Target, a peptidase from Weeksellaceae (possibly one domain of it): MSTHLYIATAKKQYGKLAKGMFVEITIRNASRPPTQKEVLEAINEKYGDKTAVNGLSLSNFDIAKQ

Starting antibody Fv, with heavy (H:) and light (L:) chains each numbered sequentially: VH: EVKLLESGGGLVQPGGSLKLSCAASGFTFSDYWMNWVRQAPGKGLEWIGEISPDGSYINYTPSLKDKFIISRDNAKNTLYLQMIKVRSEDTALYYCVRSDNDDHSFVSWGQGTLVTVSA VL: QAVVTQESALTTSPGETVTLTCRSSTGAVTEDNLANWVQEKPDHLFTGLIGGTSNRFPGVPARFSGSLIGDKAALTITGAQTEDEAIYFCALALDDSRVFGGGTKLTVL

Predicted structure:
Amino acid sequence: MSTHLYIATAKKQYGKLAKGMFVEITIRNASRPPTQKEVLEAINEKYGDKTAVNGLSLSNFDIAKQ
Amino acid sequence: EVKLLESGGGLVQPGGSLKLSCAASGFTFSDYWMNWVRQAPGKGLEWIGEISPDGSYINYTPSLKDKFIISRDNAKNTLYLQMIKVRSEDTALYYCVRSDNDDHSFVSWGQGTLVTVSA
Amino acid sequence: QAVVTQESALTTSPGETVTLTCRSSTGAVTEDNLANWVQEKPDHLFTGLIGGTSNRFPGVPARFSGSLIGDKAALTITGAQTEDEAIYFCALALDDSRVFGGGTKLTVL
Repeated sequence: MSTHLYIATAKKQYGKLAKGMFVEITIRNASRPPTQKEVLEAINEKYGDKTAVNGLSLSNFDIAKQ
Repeated sequence: EVKLLESGGGLVQPGGSLKLSCAASGFTFSDYWMNWVRQAPGKGLEWIGEISPDGSYINYTPSLKDKFIISRDNAKNTLYLQMIKVRSEDTALYYCVRSDNDDHSFVSWGQGTLVTVSA
Repeated sequence: QAVVTQESALTTSPGETVTLTCRSSTGAVTEDNLANWVQEKPDHLFTGLIGGTSNRFPGVPARFSGSLIGDKAALTITGAQTEDEAIYFCALALDDSRVFGGGTKLTVL
């Protein structure tokens, strides 16, 4: 059993998504970075629906393992 | 067209070191997680590790983390693999692999560079 | 130590549907394992087909599809063609590493 913690941080403003908005994402039992879906869902849960536009690529985020 | 070209392979003695390079073109290199994967003769594929787009985070297969150093130079569009104190079981084709930006799948592969470790 | 298991070889004919499977020694394969399918053609020419269990990469023919079937990931080729003769690897993100299966050699006769 494993736990991997990542922080995804927005690089630039895109609509409601402000530069520097970030989420912590825990990946259990899988050694990998978070996916686009996981990041966008976490952003919208933390900052409000539609903060990250649907389909926004992960290239718009810095992803850091903790 | 995405292109990945590995180089720097060759014959090396056990206990030696070797640094492999992968020249990338046809995409914005600094936006992508990159990987090294190897295939020993007659064997399956083994993931060595990955490096984040800005080079600040590197994940390795745990049993391999003391044998390899992954790095990148985004100004030169180049991925590197430093091999340390090689052993005969490190004989393999070494592949440079670009991750998909959205699910980190192994999308684009180079043709590989052969490392042969021989006494 | 985690192992990913695939059929070692399968034979099919042009026009037939064939399914390749990918099993994990650590448990059922889920969407979180990000099943990824890669094709190897001679000599050592690797191309990604499918990632995130079911997402076909651009340029991959529509006859290739990915899914979860029971506890396994699956690659289905609907209407196999002679150029589909190749070795197919799956990869899973497991607890401590990304892990490849041993590969399935598909023969199309």

All structures and outcomes here are model predictions, and experiments might show something different.

## Round 1: L:Leu94

L:Leu94, in CDR-L3, forms a backbone-to-backbone hydrogen bond with target Ser31. Can L:p.Leu94Ser be regarded as beneficial for engaging the target?

Prediction: No, it is detrimental. The variant cannot be placed reliably on the target. Serine has the same backbone groups, so leucine's bulk may be what holds the loop in position.

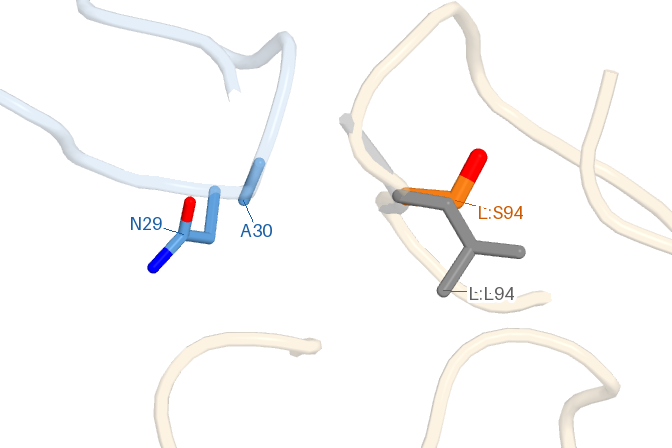
L:p.Leu94Ser near target Asn29 and Ala30, with the old side chain gray, the new one orange and target residues blue. These views use one predicted model apiece and draw its polar contacts as dashes; a bond that most other predictions lack is treated as absent in the text.

## Round 2: H:Trp33

H:Trp33, in CDR-H1, rests against target Pro33 and Ile63. Could H:p.Trp33Tyr give the binder a tighter hold?

Prediction: No, the hold stays similar, and tryptophan remains. Tyrosine loses Ile63 but keeps Pro33, suggesting that either aromatic ring can cover the proline adequately.

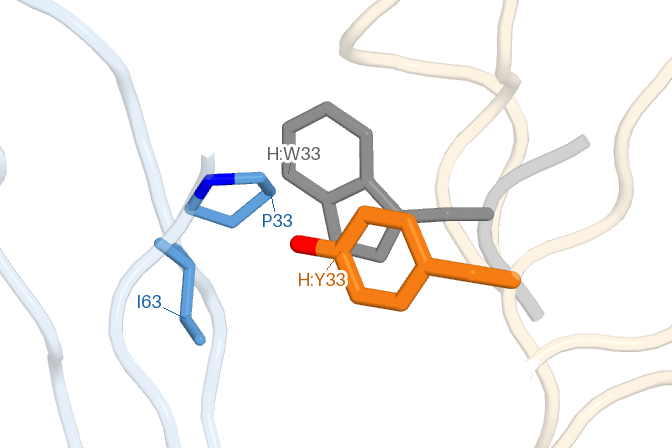
H:p.Trp33Tyr with target Pro33 and Ile63.

## Round 3: H:Asp102

H:Asp102, in CDR-H3, lies against Gln36 in a target helix, and their backbones share a hydrogen bond. Is H:p.Asp102Ile harmful or helpful?

Prediction: Helpful, apparently, and it is carried forward. Isoleucine keeps the backbone bond, though the packing with Gln36 drops away. No new contact explains the gain; perhaps an uncharged side chain costs less to withdraw from water here.

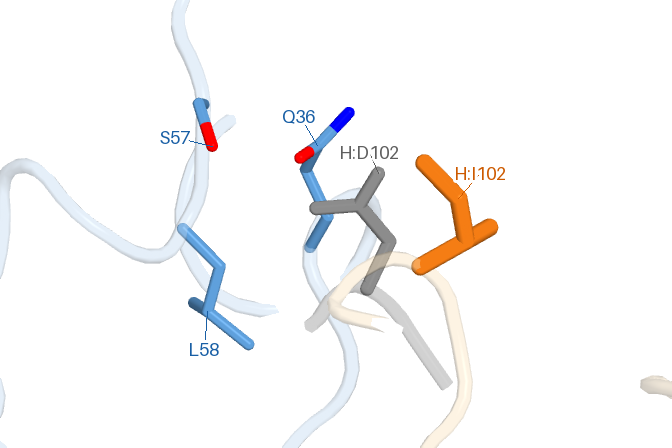
H:p.Asp102Ile with target Gln36, Ser57 and Leu58.

## Round 4: L:Phe57

L:Phe57, in CDR-L2, has no lasting contact with the target. Would L:p.Phe57Val leave the binder binding any differently from the best design so far?

Prediction: Yes, much more weakly. No dependable binding arrangement emerges. Target contacts cannot account for this, but the ring may support the antibody's own structure in a way that the smaller valine cannot.

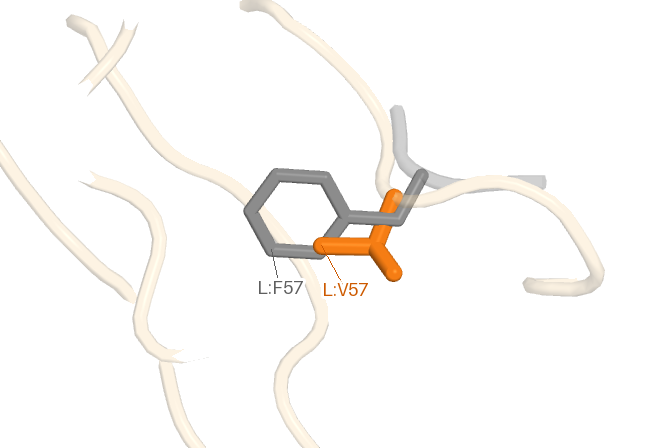
L:p.Phe57Val laid onto the earlier design's pose, with no target residue close enough to draw.

## Round 5: L:Leu34

L:Leu34, in CDR-L1, nestles against Arg32 and Thr35 in a target loop. Can L:p.Leu34Asp be considered beneficial for engaging the target?

Prediction: No, it is highly detrimental. The model finds no convincing placement for the variant. An acid beside arginine may look attractive, but this spot probably needs a nonpolar side chain that fits against the threonine and the arginine's hydrocarbon stem.

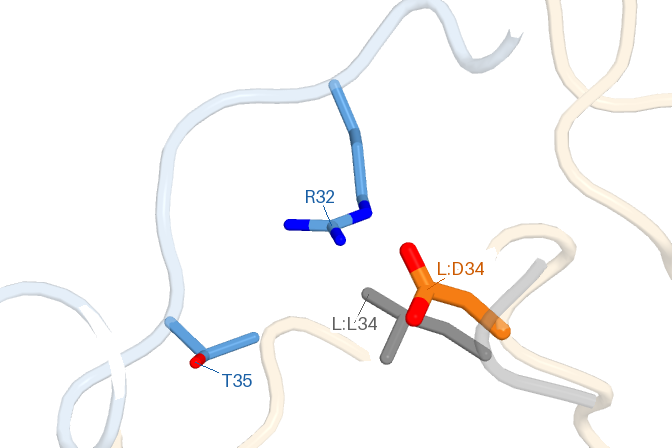
L:p.Leu34Asp laid onto the earlier design's pose, with target Arg32 and Thr35.

## Round 6: H:Asn101

H:Asn101, in CDR-H3, only grazes target Gln36, Ser57, Leu58 and Ser59. Could H:p.Asn101Phe tighten the binder's hold?

Prediction: No, it gives a looser hold, so asparagine stays. Phenylalanine does settle against Ser59, but its broad, rigid ring may fit poorly along this helical patch.

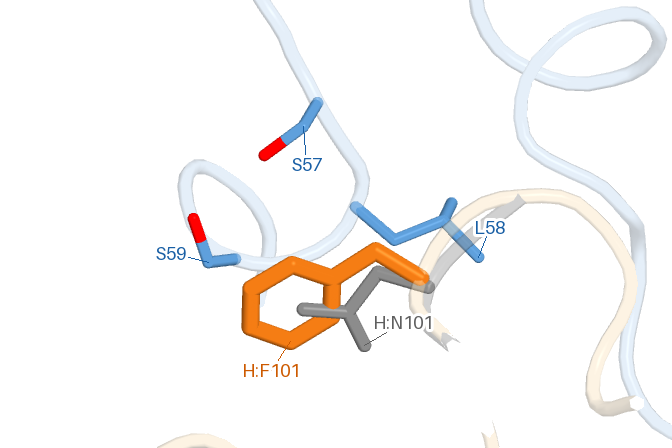
H:p.Asn101Phe with target Ser57, Leu58 and Ser59.

## Round 7: H:Asn101

The best design so far still has H:Asn101 brushing the same target residues. Is H:p.Asn101Leu harmful or helpful?

Prediction: Helpful, apparently, and it is kept. Leucine presses against target Leu58 and Ser59, and its backbone hydrogen-bonds to that of Leu58. Elsewhere, H:Asp103 gains contact with target Thr35, while L:Asp95 loses a backbone hydrogen bond to target His4. Leucine likely offers nonpolar surface in a shape that lets the loop approach more closely than phenylalanine does.

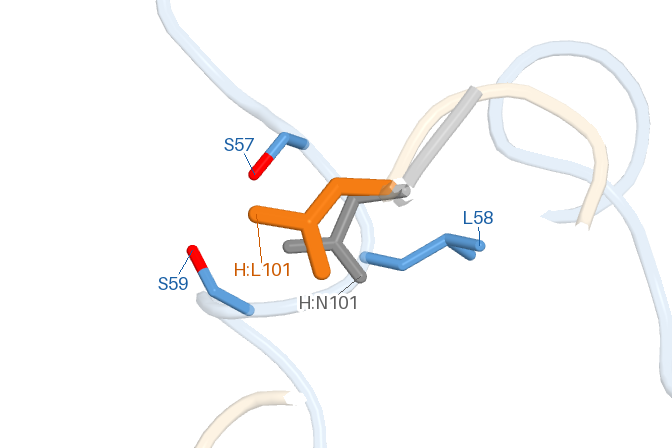
H:p.Asn101Leu with target Ser57, Leu58 and Ser59.

## Round 8: L:Ala35

L:Ala35, in CDR-L1, makes no consistent contact with the target. Would L:p.Ala35Pro change how strongly the best design so far binds?

Prediction: Yes, it binds more strongly, and the substitution is retained. Proline makes no consistent contact either, so the effect seems indirect. Its ring restricts the backbone and may steady the neighboring L:Leu34 against the target.

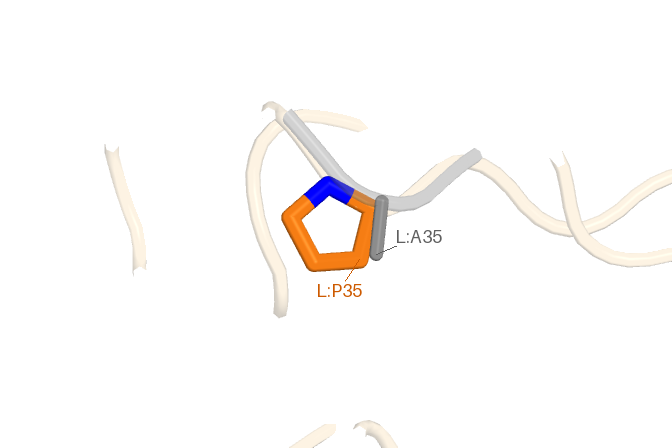
L:p.Ala35Pro, with no target residue close enough to draw.

## Round 9: H:Tyr57

H:Tyr57, in CDR-H2, lies against Lys65 on a target strand. Can H:p.Tyr57Arg be regarded as beneficial for target engagement?

Prediction: No, it is severely detrimental. The variant's position on the target becomes uncertain. Arginine removes a flat aromatic surface suited to the lysine's long side chain, and probably adds repulsion between positive charges.

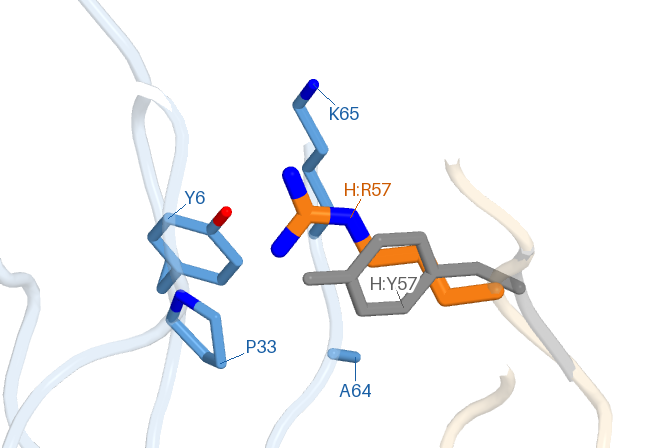
H:p.Tyr57Arg laid onto the earlier design's pose, with target Tyr6, Pro33, Ala64 and Lys65.

## Round 10: L:Leu34

L:Leu34 still sits against target Arg32 and Thr35. Could L:p.Leu34Tyr give the binder a firmer hold?

Prediction: No, a far looser hold. The binder shifts on the target, and the tyrosine hydrogen-bonds to the backbone of target Arg28. H:Trp33 now meets target Arg32, H:Tyr57 leaves Lys65 for Pro33, and H:Asn59 bonds to the backbone of Ser31. H:Asp31 loses its salt bridge with target Lys11 and its contact with Ser59. The ring is probably too large to sit comfortably in leucine's place.

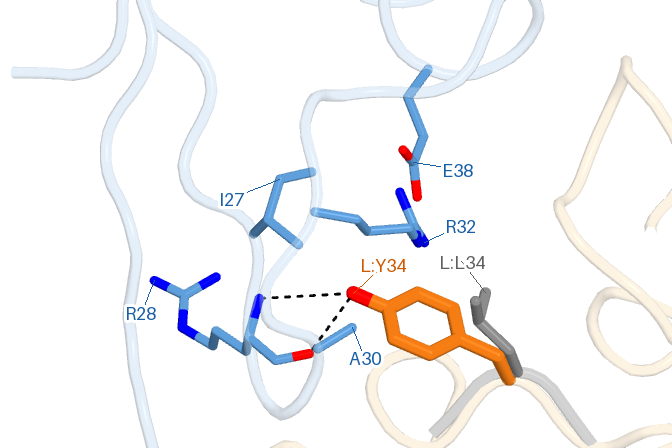
L:p.Leu34Tyr, with the old binder laid onto the new pose and target Ile27, Arg28, Ala30, Arg32 and Glu38 drawn.

## Round 11: L:Ser97

L:Ser97, in CDR-L3, makes only glancing contact with target Ser31. Is L:p.Ser97Gly harmful or helpful?

Prediction: Helpful, apparently, and it joins the best design so far. Glycine also just skims Ser31, but nearby L:Asp95 gains a hydrogen bond to the backbone of target Ala30. Glycine's small size and backbone freedom may let the loop settle more favorably.

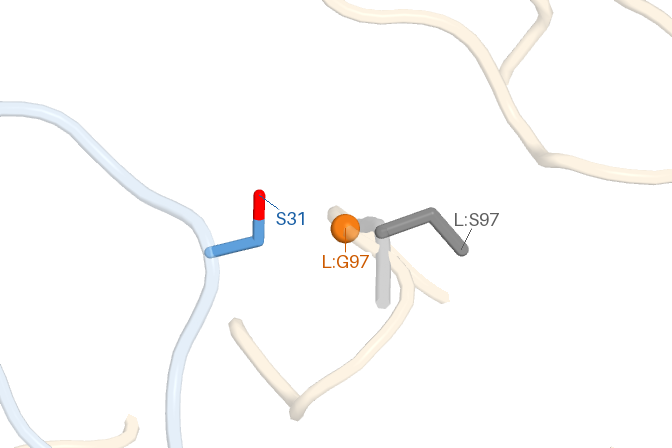
L:p.Ser97Gly with target Ser31.

## Round 12: L:Leu34

With L:Gly97 now in place, L:Leu34 continues to touch target Arg32 and Thr35. Would L:p.Leu34Tyr make this design bind any differently?

Prediction: Yes, more weakly, so leucine stays. This time tyrosine keeps leucine's partners and adds a hydrogen bond to Thr35, but L:Asp32 loses its backbone hydrogen bond to target Arg32. The penalty is milder than in round 10, yet the larger ring again seems to disturb its surroundings.

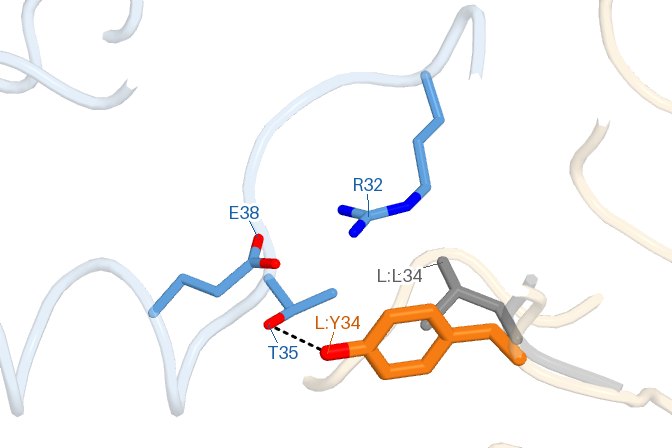
L:p.Leu34Tyr with target Arg32, Thr35 and Glu38.

## Round 13: L:Asp95

L:Asp95, in CDR-L3, hydrogen-bonds to target Ser2 and the backbones of Met1 and Ala30, and rests against Met1 and Asn29. Can L:p.Asp95Trp be regarded as beneficial for engaging the target?

Prediction: No, it is strongly detrimental. Tryptophan retains only the packing with Met1, and H:Asp54 ends up near the like-charged target Asp62. A bulky ring probably cannot replace a compact hydrogen-bond acceptor that links the target's N-terminus and adjacent loop.

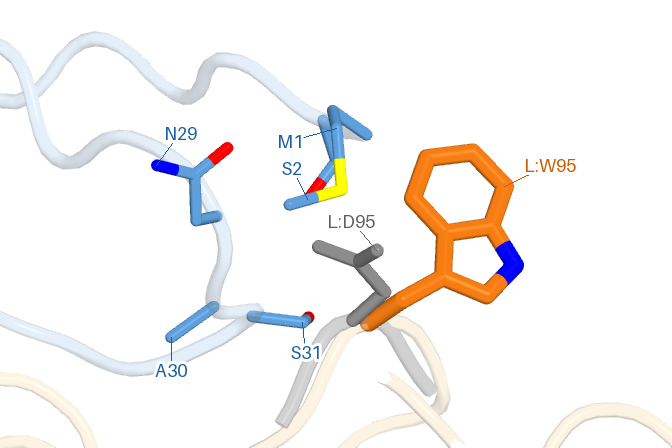
L:p.Asp95Trp with target Met1, Ser2, Asn29, Ala30 and Ser31.

## Round 14: H:Tyr57

In the best design so far, H:Tyr57 both leans on target Lys65 and hydrogen-bonds to it. Could H:p.Tyr57Phe tighten the hold?

Prediction: No, the hold stays similar, and tyrosine is retained. Phenylalanine keeps the packing without the hydrogen bond, and L:Asp95 loses its bond to the backbone of target Ala30. Together with round 9, this suggests that the uncharged ring matters more than its hydroxyl.

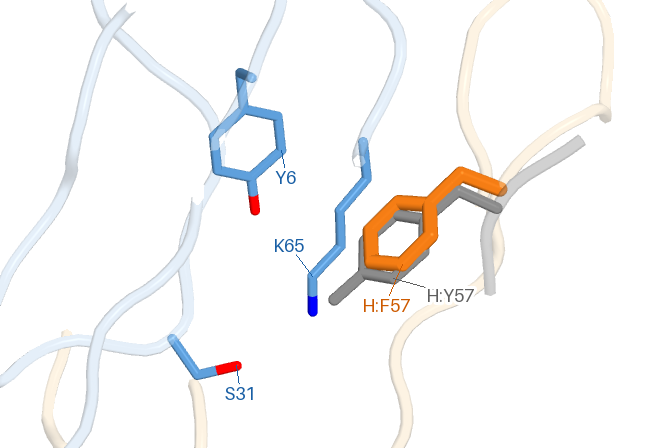
H:p.Tyr57Phe with target Tyr6, Ser31 and Lys65.

## Round 15: H:Ser52

H:Ser52, in CDR-H2, has no persistent partner on the target. Is H:p.Ser52Asn harmful or helpful?

Prediction: Neither, apparently, so serine stays. Asparagine just reaches target Ile63, and such a faint meeting of polar and nonpolar side chains probably contributes little.

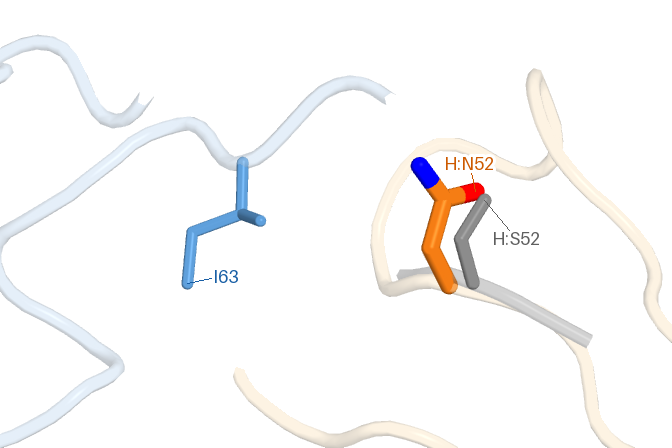
H:p.Ser52Asn with target Ile63.

## Round 16: H:Ile102

H:Ile102 holds target Gln36 through a hydrogen bond between their backbones. Would H:p.Ile102Leu leave the binder binding any differently from the best design so far?

Prediction: No, essentially no differently, and isoleucine remains. Leucine keeps that bond and adds packing with Gln36, while H:Leu101 loses its backbone bond to target Leu58. These changes may offset each other, and either branched nonpolar side chain seems suitable.

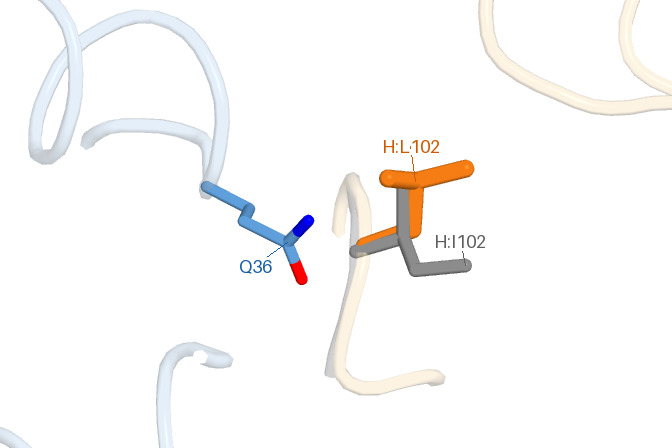
H:p.Ile102Leu with target Gln36.

## The resulting design

The best design overall comes from round 11 and carries H:p.Asp102Ile, H:p.Asn101Leu, L:p.Ala35Pro and L:p.Ser97Gly. It is predicted to bind far better than the starting antibody, with a confidently modelled interface.

Final sequence: VH: EVKLLESGGGLVQPGGSLKLSCAASGFTFSDYWMNWVRQAPGKGLEWIGEISPDGSYINYTPSLKDKFIISRDNAKNTLYLQMIKVRSEDTALYYCVRSDLIDHSFVSWGQGTLVTVSA VL: QAVVTQESALTTSPGETVTLTCRSSTGAVTEDNLPNWVQEKPDHLFTGLIGGTSNRFPGVPARFSGSLIGDKAALTITGAQTEDEAIYFCALALDDGRVFGGGTKLTVL

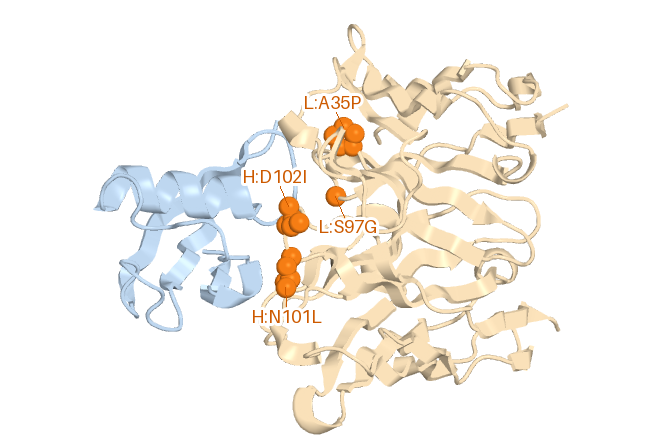
The whole final complex, with the target pale blue, the binder pale orange and side chains that differ from the start shown as orange spheres.

## What this target wants

The predictions favor a binder that grips the target loop from Asn29 to Thr35. Leucine at L:34 suits Arg32 and Thr35, and either tryptophan or tyrosine at H:33 covers Pro33. Aspartate at L:95 ties this loop to the target's N-terminus, while leucine is preferred over serine at L:94, whose backbone bonds to Ser31. H:His104 also meets target Pro33, Pro34 and Leu58, though it is never varied.

At the target's helices, the predictions favor branched nonpolar side chains in CDR-H3: leucine at H:101 for Leu58 and Ser59, and isoleucine or leucine at H:102 beside Gln36. Target Lys65 is best met by an uncharged aromatic ring at H:57. Proline at L:35, glycine at L:97 and phenylalanine at L:57 are favored despite little or no target contact, probably because they shape the binder itself.

The predictions argue against aspartate at L:34, arginine facing target Lys65, valine at L:57, and large rings at L:34, L:95 or H:101. An added contact is not enough to improve modelled binding when the side chain that makes it disturbs the fit nearby.